Varying a minibinder against a YlxR domain protein

The surface this binder covers is a patch of loops, strands and a little helix, dotted with arginines and lysines. It belongs to a YlxR domain-containing protein from the Terrabacteria group, and the binder is a helical design of 94 residues.

Target sequence: MSARPRGSRPRHVPQRTCIGCRQTGSKKELVRIVRTLEGHVEVDETGKRNGRGAYIHQDRVCWERALSRGAVERALKTELAGSDRLHLSAYESQLPPAEAVEAASAAAEPGG

Starting binder: QSPKEMAALRKDMLALLEEFKKKDPVMAINVINLSHVVKHYDSIDEIADVVKDDADLQQLLVEILNDKELKKKVENNPLLKEHFDLAIEKKAAQ

This is the structural model for those sequences.
Amino acid sequence: MSARPRGSRPRHVPQRTCIGCRQTGSKKELVRIVRTLEGHVEVDETGKRNGRGAYIHQDRVCWERALSRGAVERALKTELAGSDRLHLSAYESQLPPAEAVEAASAAAEPGG
Amino acid sequence: QSPKEMAALRKDMLALLEEFKKKDPVMAINVINLSHVVKHYDSIDEIADVVKDDADLQQLLVEILNDKELKKKVENNPLLKEHFDLAIEKKAAQ
């Protein structure tokens, strides 16, 4: 393999930290939440919304940890209004629980 | 930018980022990511292009400017100011 031509550098691949479990990961595994310029907290599925962001794994364990331990408030430097908490909880409820994921995996295994 | 100007920018930007990290340790991963970008690229334009594509790095620059002391350091440093101006898009559609 010859050396790469000069004048083209690979882009840096940023890391993100899940505020629920504090492990680093790629953006594919994480969903961004954002404090918007208007001061509301919302789920940012594109990752492009302006505002202070934080990341959480797309599973209920990390979301429960983030919402129940004040990690969202600390990461976004904001108090979480009741309506914003409700919206985040609604998003969490759409995520598969860990038991349902394990049960689906077990059901897919051949007899045994 | 000349090699001397880039060396000065890197030194000043890294120092600014370390000051910010002390004030907002929650954003330390963003400081680390931007520090790597500043060390990796050889022009203000390249660094700004990376920052423009990353909402978290853009927000890091915004948070730095929200700090009164750090904002003055940026405004009084022409290379830092140029970097911030280029990297934070100034348009109505933001």

All structures and effects here come from computation, with nothing measured in an experiment. Substitutions are always in the binder, and each mutant is compared with the baseline, the best design so far.

What happens with V26L + E63W, in a loop and helix 4 respectively?

Prediction: The modelled interface deteriorates sharply. In the baseline, V26 rests against target A75 and E63 forms salt bridges with target R35 and R52. The mutant cannot be placed reliably. Trading an acid for a bulky ring is a plausible cause, though this pair does not separate the substitutions.

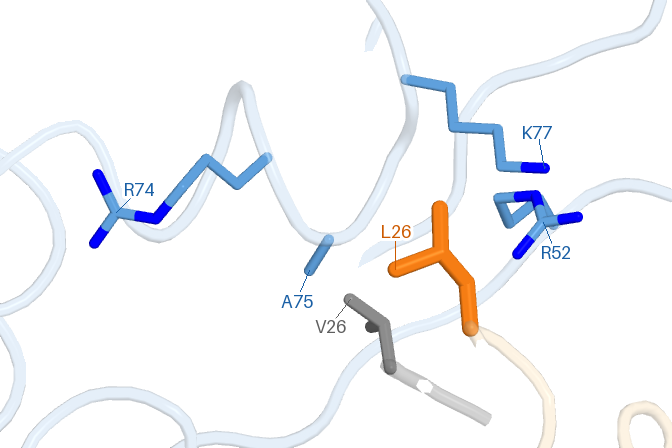
V26L near target R52, R74, A75 and K77, with the old side chain gray, the new one orange and target residues blue. The close-ups each come from a single predicted structure, whose polar contacts are dashed; some don't hold up in repeat predictions, and the text doesn't count them.

How does Q59M fare in helix 4?

Prediction: It scores below the baseline. Q59 lies against target G51 and R52, whereas the mutant has no dependable pose. Methionine has similar reach but no amide, suggesting that polarity matters here.

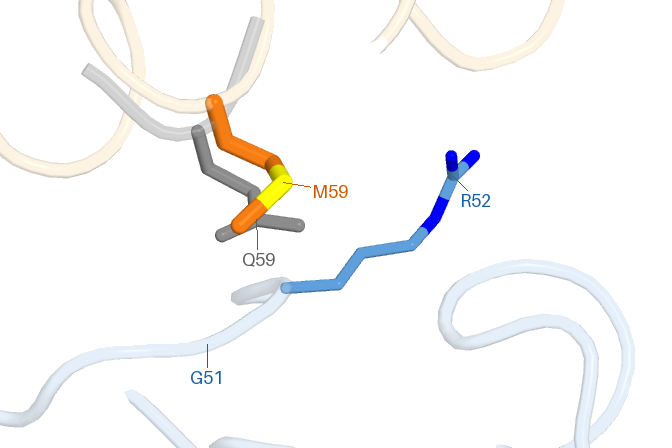
Q59M beside target G51 and R52.

What about adding acids with V26D + H36E?

Prediction: The pair is about neutral. D26 gives up valine's contact with target A75 and only grazes R52 and R74. In helix 2, E36 keeps histidine's hydrogen bond and packing with target H12. Elsewhere, binder D53 loses its salt bridge to target R11. Neither substitution is kept.

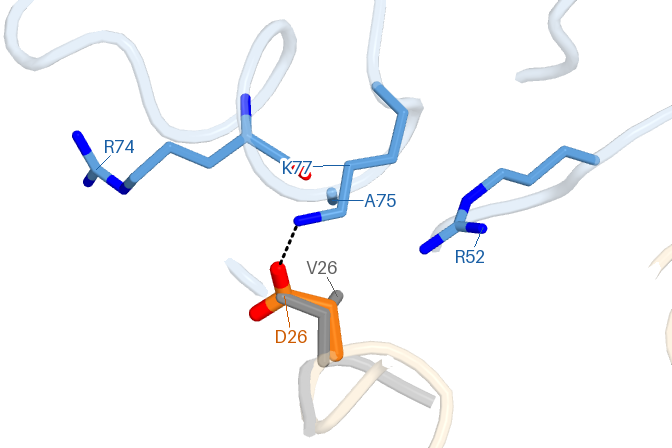
V26D with target R52, R74, A75 and K77.

What does the loop substitution D54Q do?

Prediction: Computed affinity falls steeply. D54 pairs with target R16, and with glutamine the binder's position becomes uncertain. An amide can hydrogen-bond but cannot balance arginine's charge, which probably explains the loss.

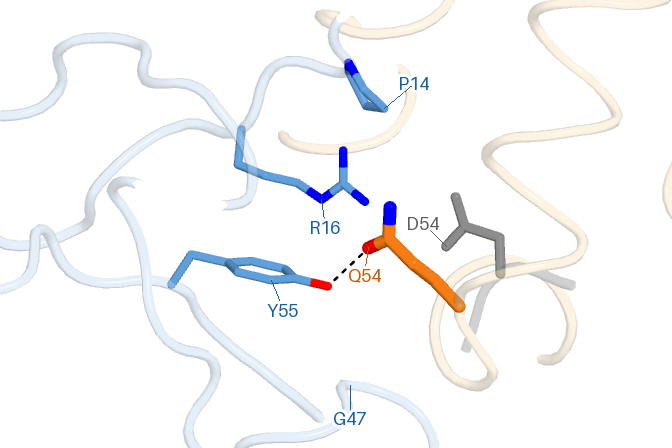
D54Q among target P14, R16, G47 and Y55.

How does helix 2 respond to H40D?

Prediction: The modelled interface improves. H40 lies against target R9, hydrogen-bonds to it through the binder backbone, and also bonds to the backbone of target P10. D40 merely brushes target H12, and the contacts of binder V37 with H12 and binder D53 with target R11 disappear. These losses do not explain the gain, although negative charge may suit the basic surroundings. H40D joins the baseline.

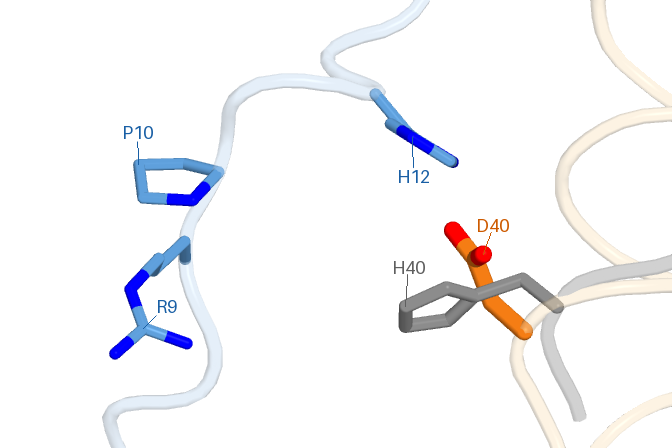
H40D with target R9, P10 and H12.

What follows from shortening side chains with N33S + Q59N?

Prediction: This mutant scores far below the baseline. N33, in helix 2, sits against target P14 and hydrogen-bonds to the Q15 backbone, while binder Q59 meets target G51 and R52. No trustworthy pose emerges for the mutant. The shorter residues may not reach their partners, but either could be responsible.

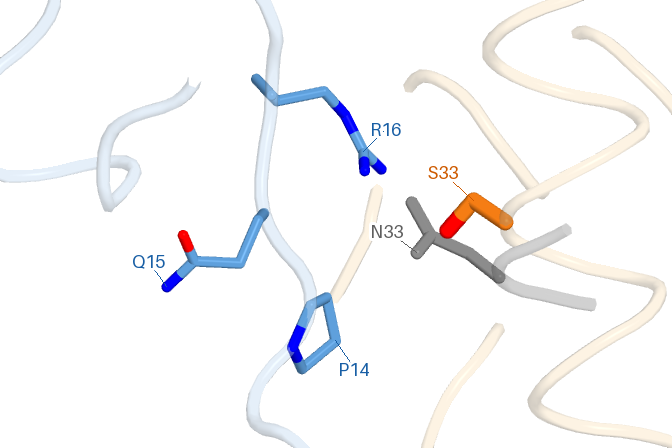
N33S beside target P14, Q15 and R16.

Does I29M + N66E make a difference?

Prediction: Expected affinity rises. In helix 2, M29 leans on target Q15 just as isoleucine does, and position 66 in helix 4 has no lasting target contact either way. A more flexible side chain or the extra negative charge could help, but the contacts do not say which. Both are carried forward.

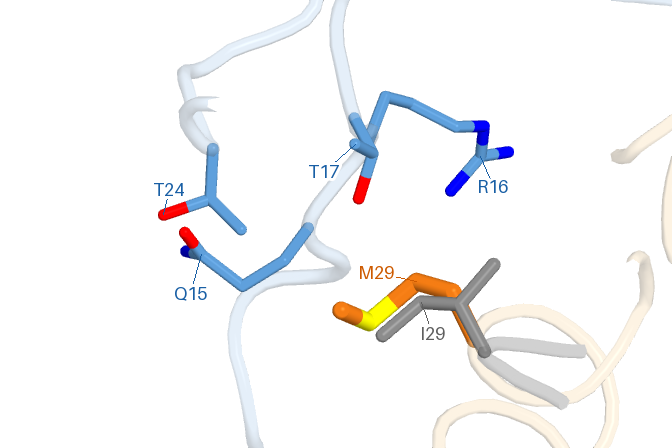
I29M with target Q15, R16, T17 and T24.

What comes of K91R, in helix 6?

Prediction: It scores above the baseline. K91 skims target N50, and R91 makes no consistent target contact in this model, so the gain has no visible explanation. The baseline now includes K91R.

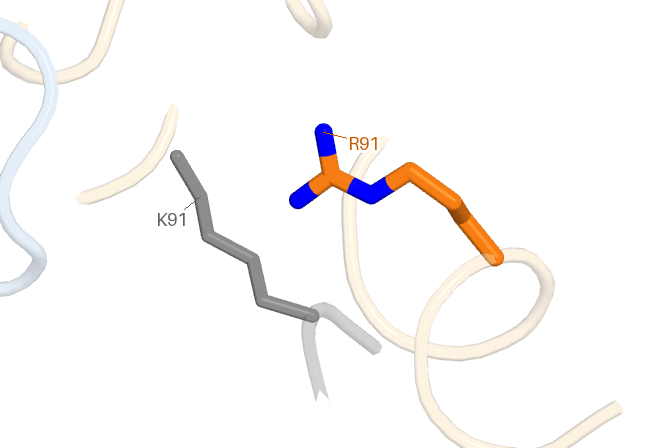
K91R, with the old binder overlaid on the new pose and no target residue near enough to draw.

What if Q59H puts a ring in helix 4?

Prediction: The substitution is deleterious in the model. Histidine sits against target G51 and R52 as glutamine does, so the contacts leave the drop unexplained. Taken with Q59M, it suggests that the site prefers glutamine's combination of length and polarity.

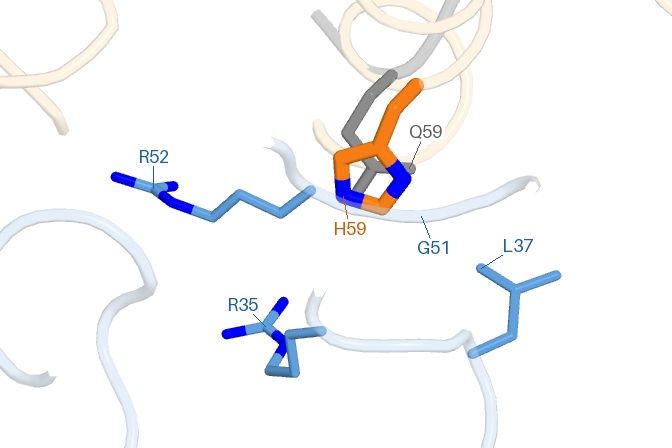
Q59H among target R35, L37, G51 and R52.

How does D42N + D56E compare?

Prediction: Modelled affinity falls a long way. Loop residue D42 has no stable target contact in this baseline. D56, in helix 4, forms salt bridges with target R16 and R32, hydrogen-bonds to Y55, and nestles against R16 and Y55. The mutant finds no convincing placement. Glutamate's extra carbon may upset that network, though D42N also removes a charge and could contribute.

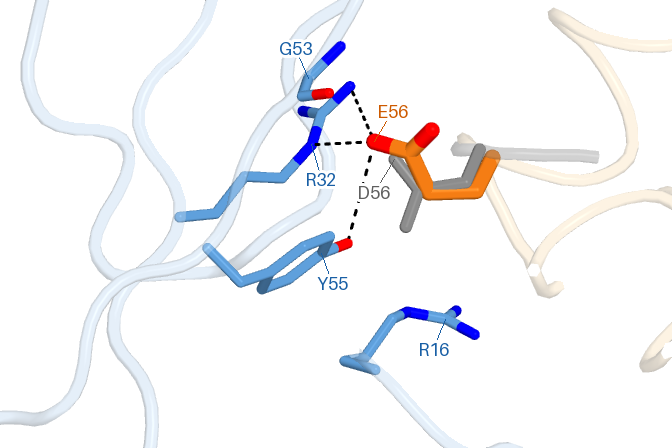
D56E with target R16, R32, G53 and Y55.

What is the effect of K52A, in helix 3?

Prediction: The change is expected to be beneficial. Neither lysine nor alanine holds a target contact here, but binder R91 now hydrogen-bonds to target N50 and the K48 backbone. The benefit seems indirect, perhaps through less repulsion from a positively charged target. K52A enters the baseline.

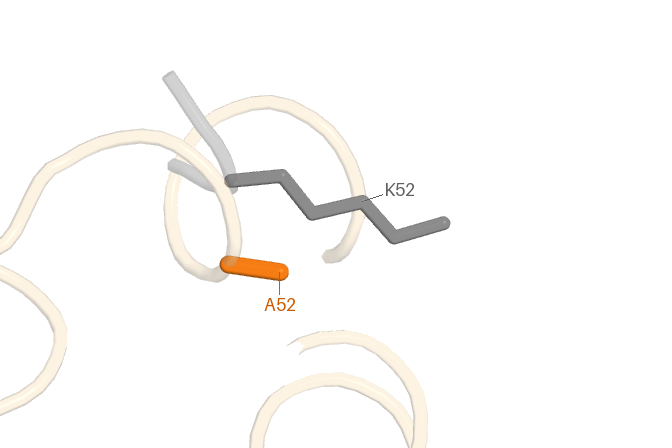
K52A, with no target residue close enough to show.

Where does E63V rank?

Prediction: It scores below the baseline. E63 forms a salt bridge from helix 4 to target R52, which valine hardly reaches. Binder D40 gains a backbone hydrogen bond to target R11 and binder D56 settles against target R16, but these apparently do not make up for the lost charge pair.

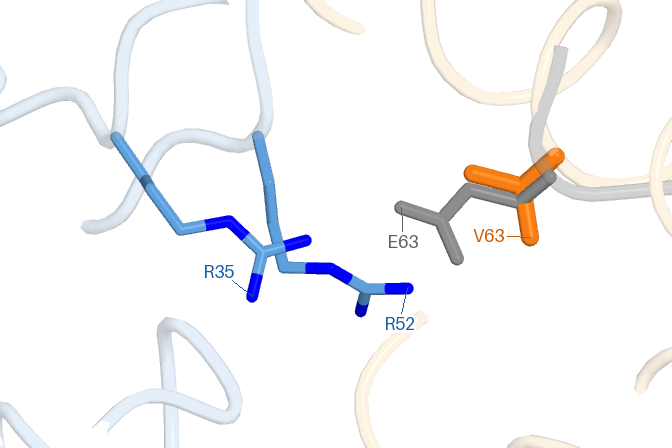
E63V beside target R35 and R52.

What does N33P do in helix 2?

Prediction: The modelled interface deteriorates. Asparagine's fit against target P14 and its hydrogen bond to the Q15 backbone give way to glancing contacts with P14, Q15 and R16. Binder M29 also moves from target Q15 to T17. Proline cannot donate a hydrogen bond and may distort the helix.

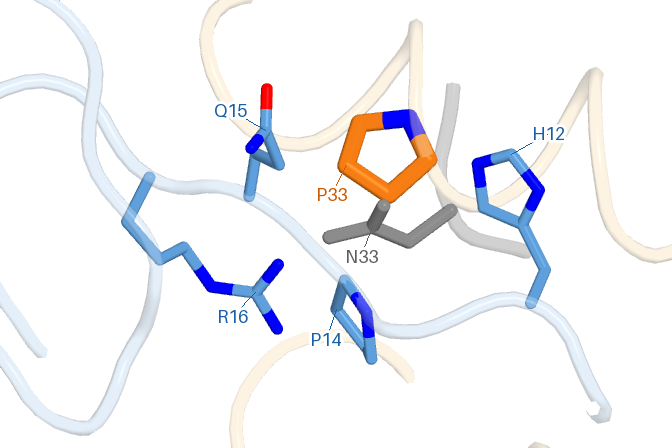
N33P with target H12, P14, Q15 and R16.

And the loop substitution D24Y?

Prediction: Computed affinity falls. D24 makes salt bridges with target R52 and K77, while tyrosine finds no steady partner. A carboxylate seems to be what these basic side chains favor.

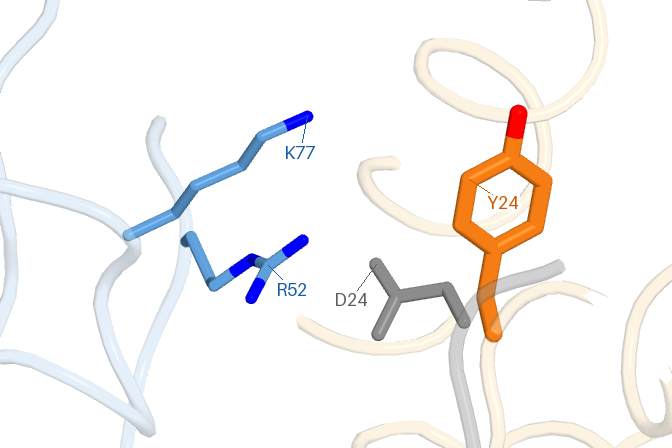
D24Y near target R52 and K77.

What if D40E lengthens the acid in helix 2?

Prediction: The mutant scores about level with the baseline. A faint contact with target H12 is replaced by packing against target R11. Both acids carry the same charge, which may matter more here than a particular contact. D40 stays.

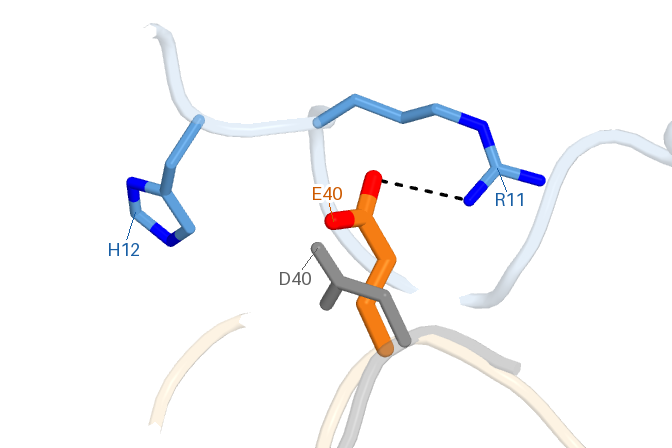
D40E beside target R11 and H12.

How does V26L behave alone?

Prediction: It is essentially neutral. Leucine trades valine's packing against target A75 for light touches on R52, R74 and A75, and is not kept. This points to E63W as the likelier problem in V26L + E63W, although the baseline has since changed.

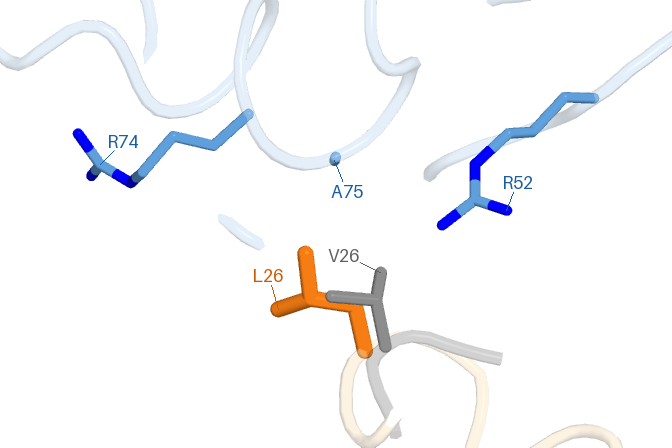
V26L with target R52, R74 and A75.

What does M29W bring to helix 2?

Prediction: Expected affinity barely moves. Methionine contacts target Q15, whereas tryptophan lies against target R16 and Y55, and the binder's pose shifts. The large ring appears to exchange one fit for a comparable one, and M29 remains.

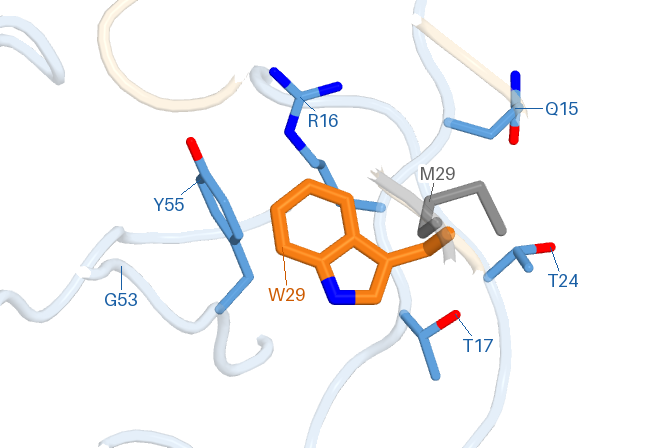
M29W among target Q15, R16, T17, T24, G53 and Y55.

How does N33E turn out?

Prediction: The modelled interface is about as good as before. Glutamate retains the contact with target P14 and a hydrogen bond to the Q15 backbone, and adds packing and a hydrogen bond with target H12. Binder D56 also comes to rest on target R16. The added contacts bring no clear advantage, so N33 stays.

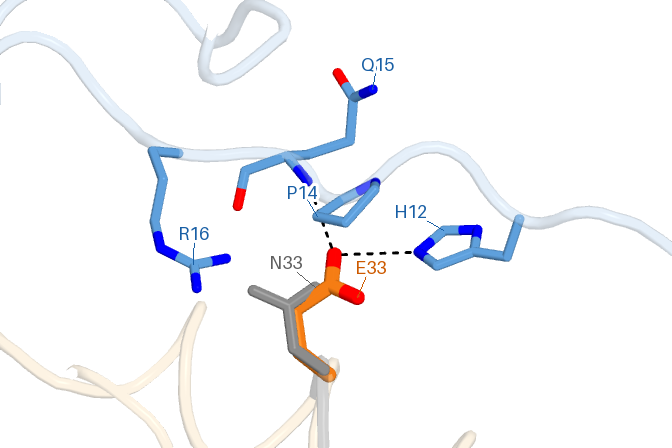
N33E with target H12, P14, Q15 and R16.

The best design overall carries I29M + H40D + K52A + N66E + K91R. It scores far above the starting binder, and its interface is predicted with confidence.

Final sequence: QSPKEMAALRKDMLALLEEFKKKDPVMAMNVINLSHVVKDYDSIDEIADVVADDADLQQLLVEILEDKELKKKVENNPLLKEHFDLAIEKRAAQ

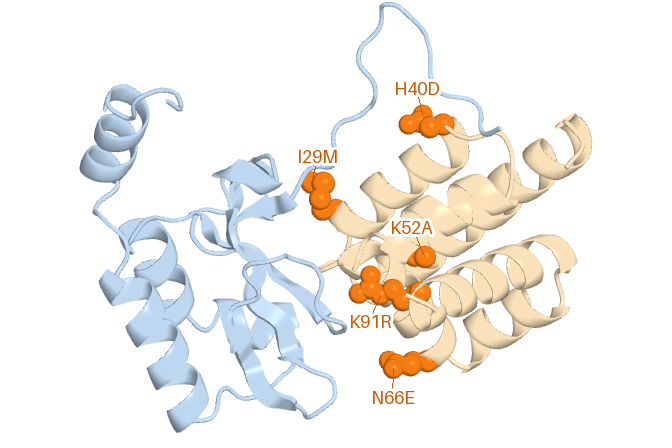
The whole final complex, with the target pale blue, the binder pale orange and side chains that differ from the start as orange spheres.

For this target, the predictions favor well-placed acids on the binder: D24 facing target R52 and K77, D54 facing R16, D56 facing R16, R32 and Y55, and E63 facing R52. They also favor glutamine at binder position 59, against target G51 and R52, and a side chain at 33 that can hydrogen-bond to the target's Q15 backbone, either asparagine or glutamate.

Around this core, binder V26, M27, M29, H36 and A55 supply packing, with room for variation at 26, 29 and 36. Arginine is preferred to lysine at 91, where it can reach target K48 and N50. The models also favor either acid over histidine at 40 and alanine over lysine at binder position 52, perhaps for reasons of overall charge. They argue against removing the acids at 24, 54 or 63, putting proline at 33 or replacing Q59. Lengthening D56 also looks risky, though that evidence comes only from a paired substitution.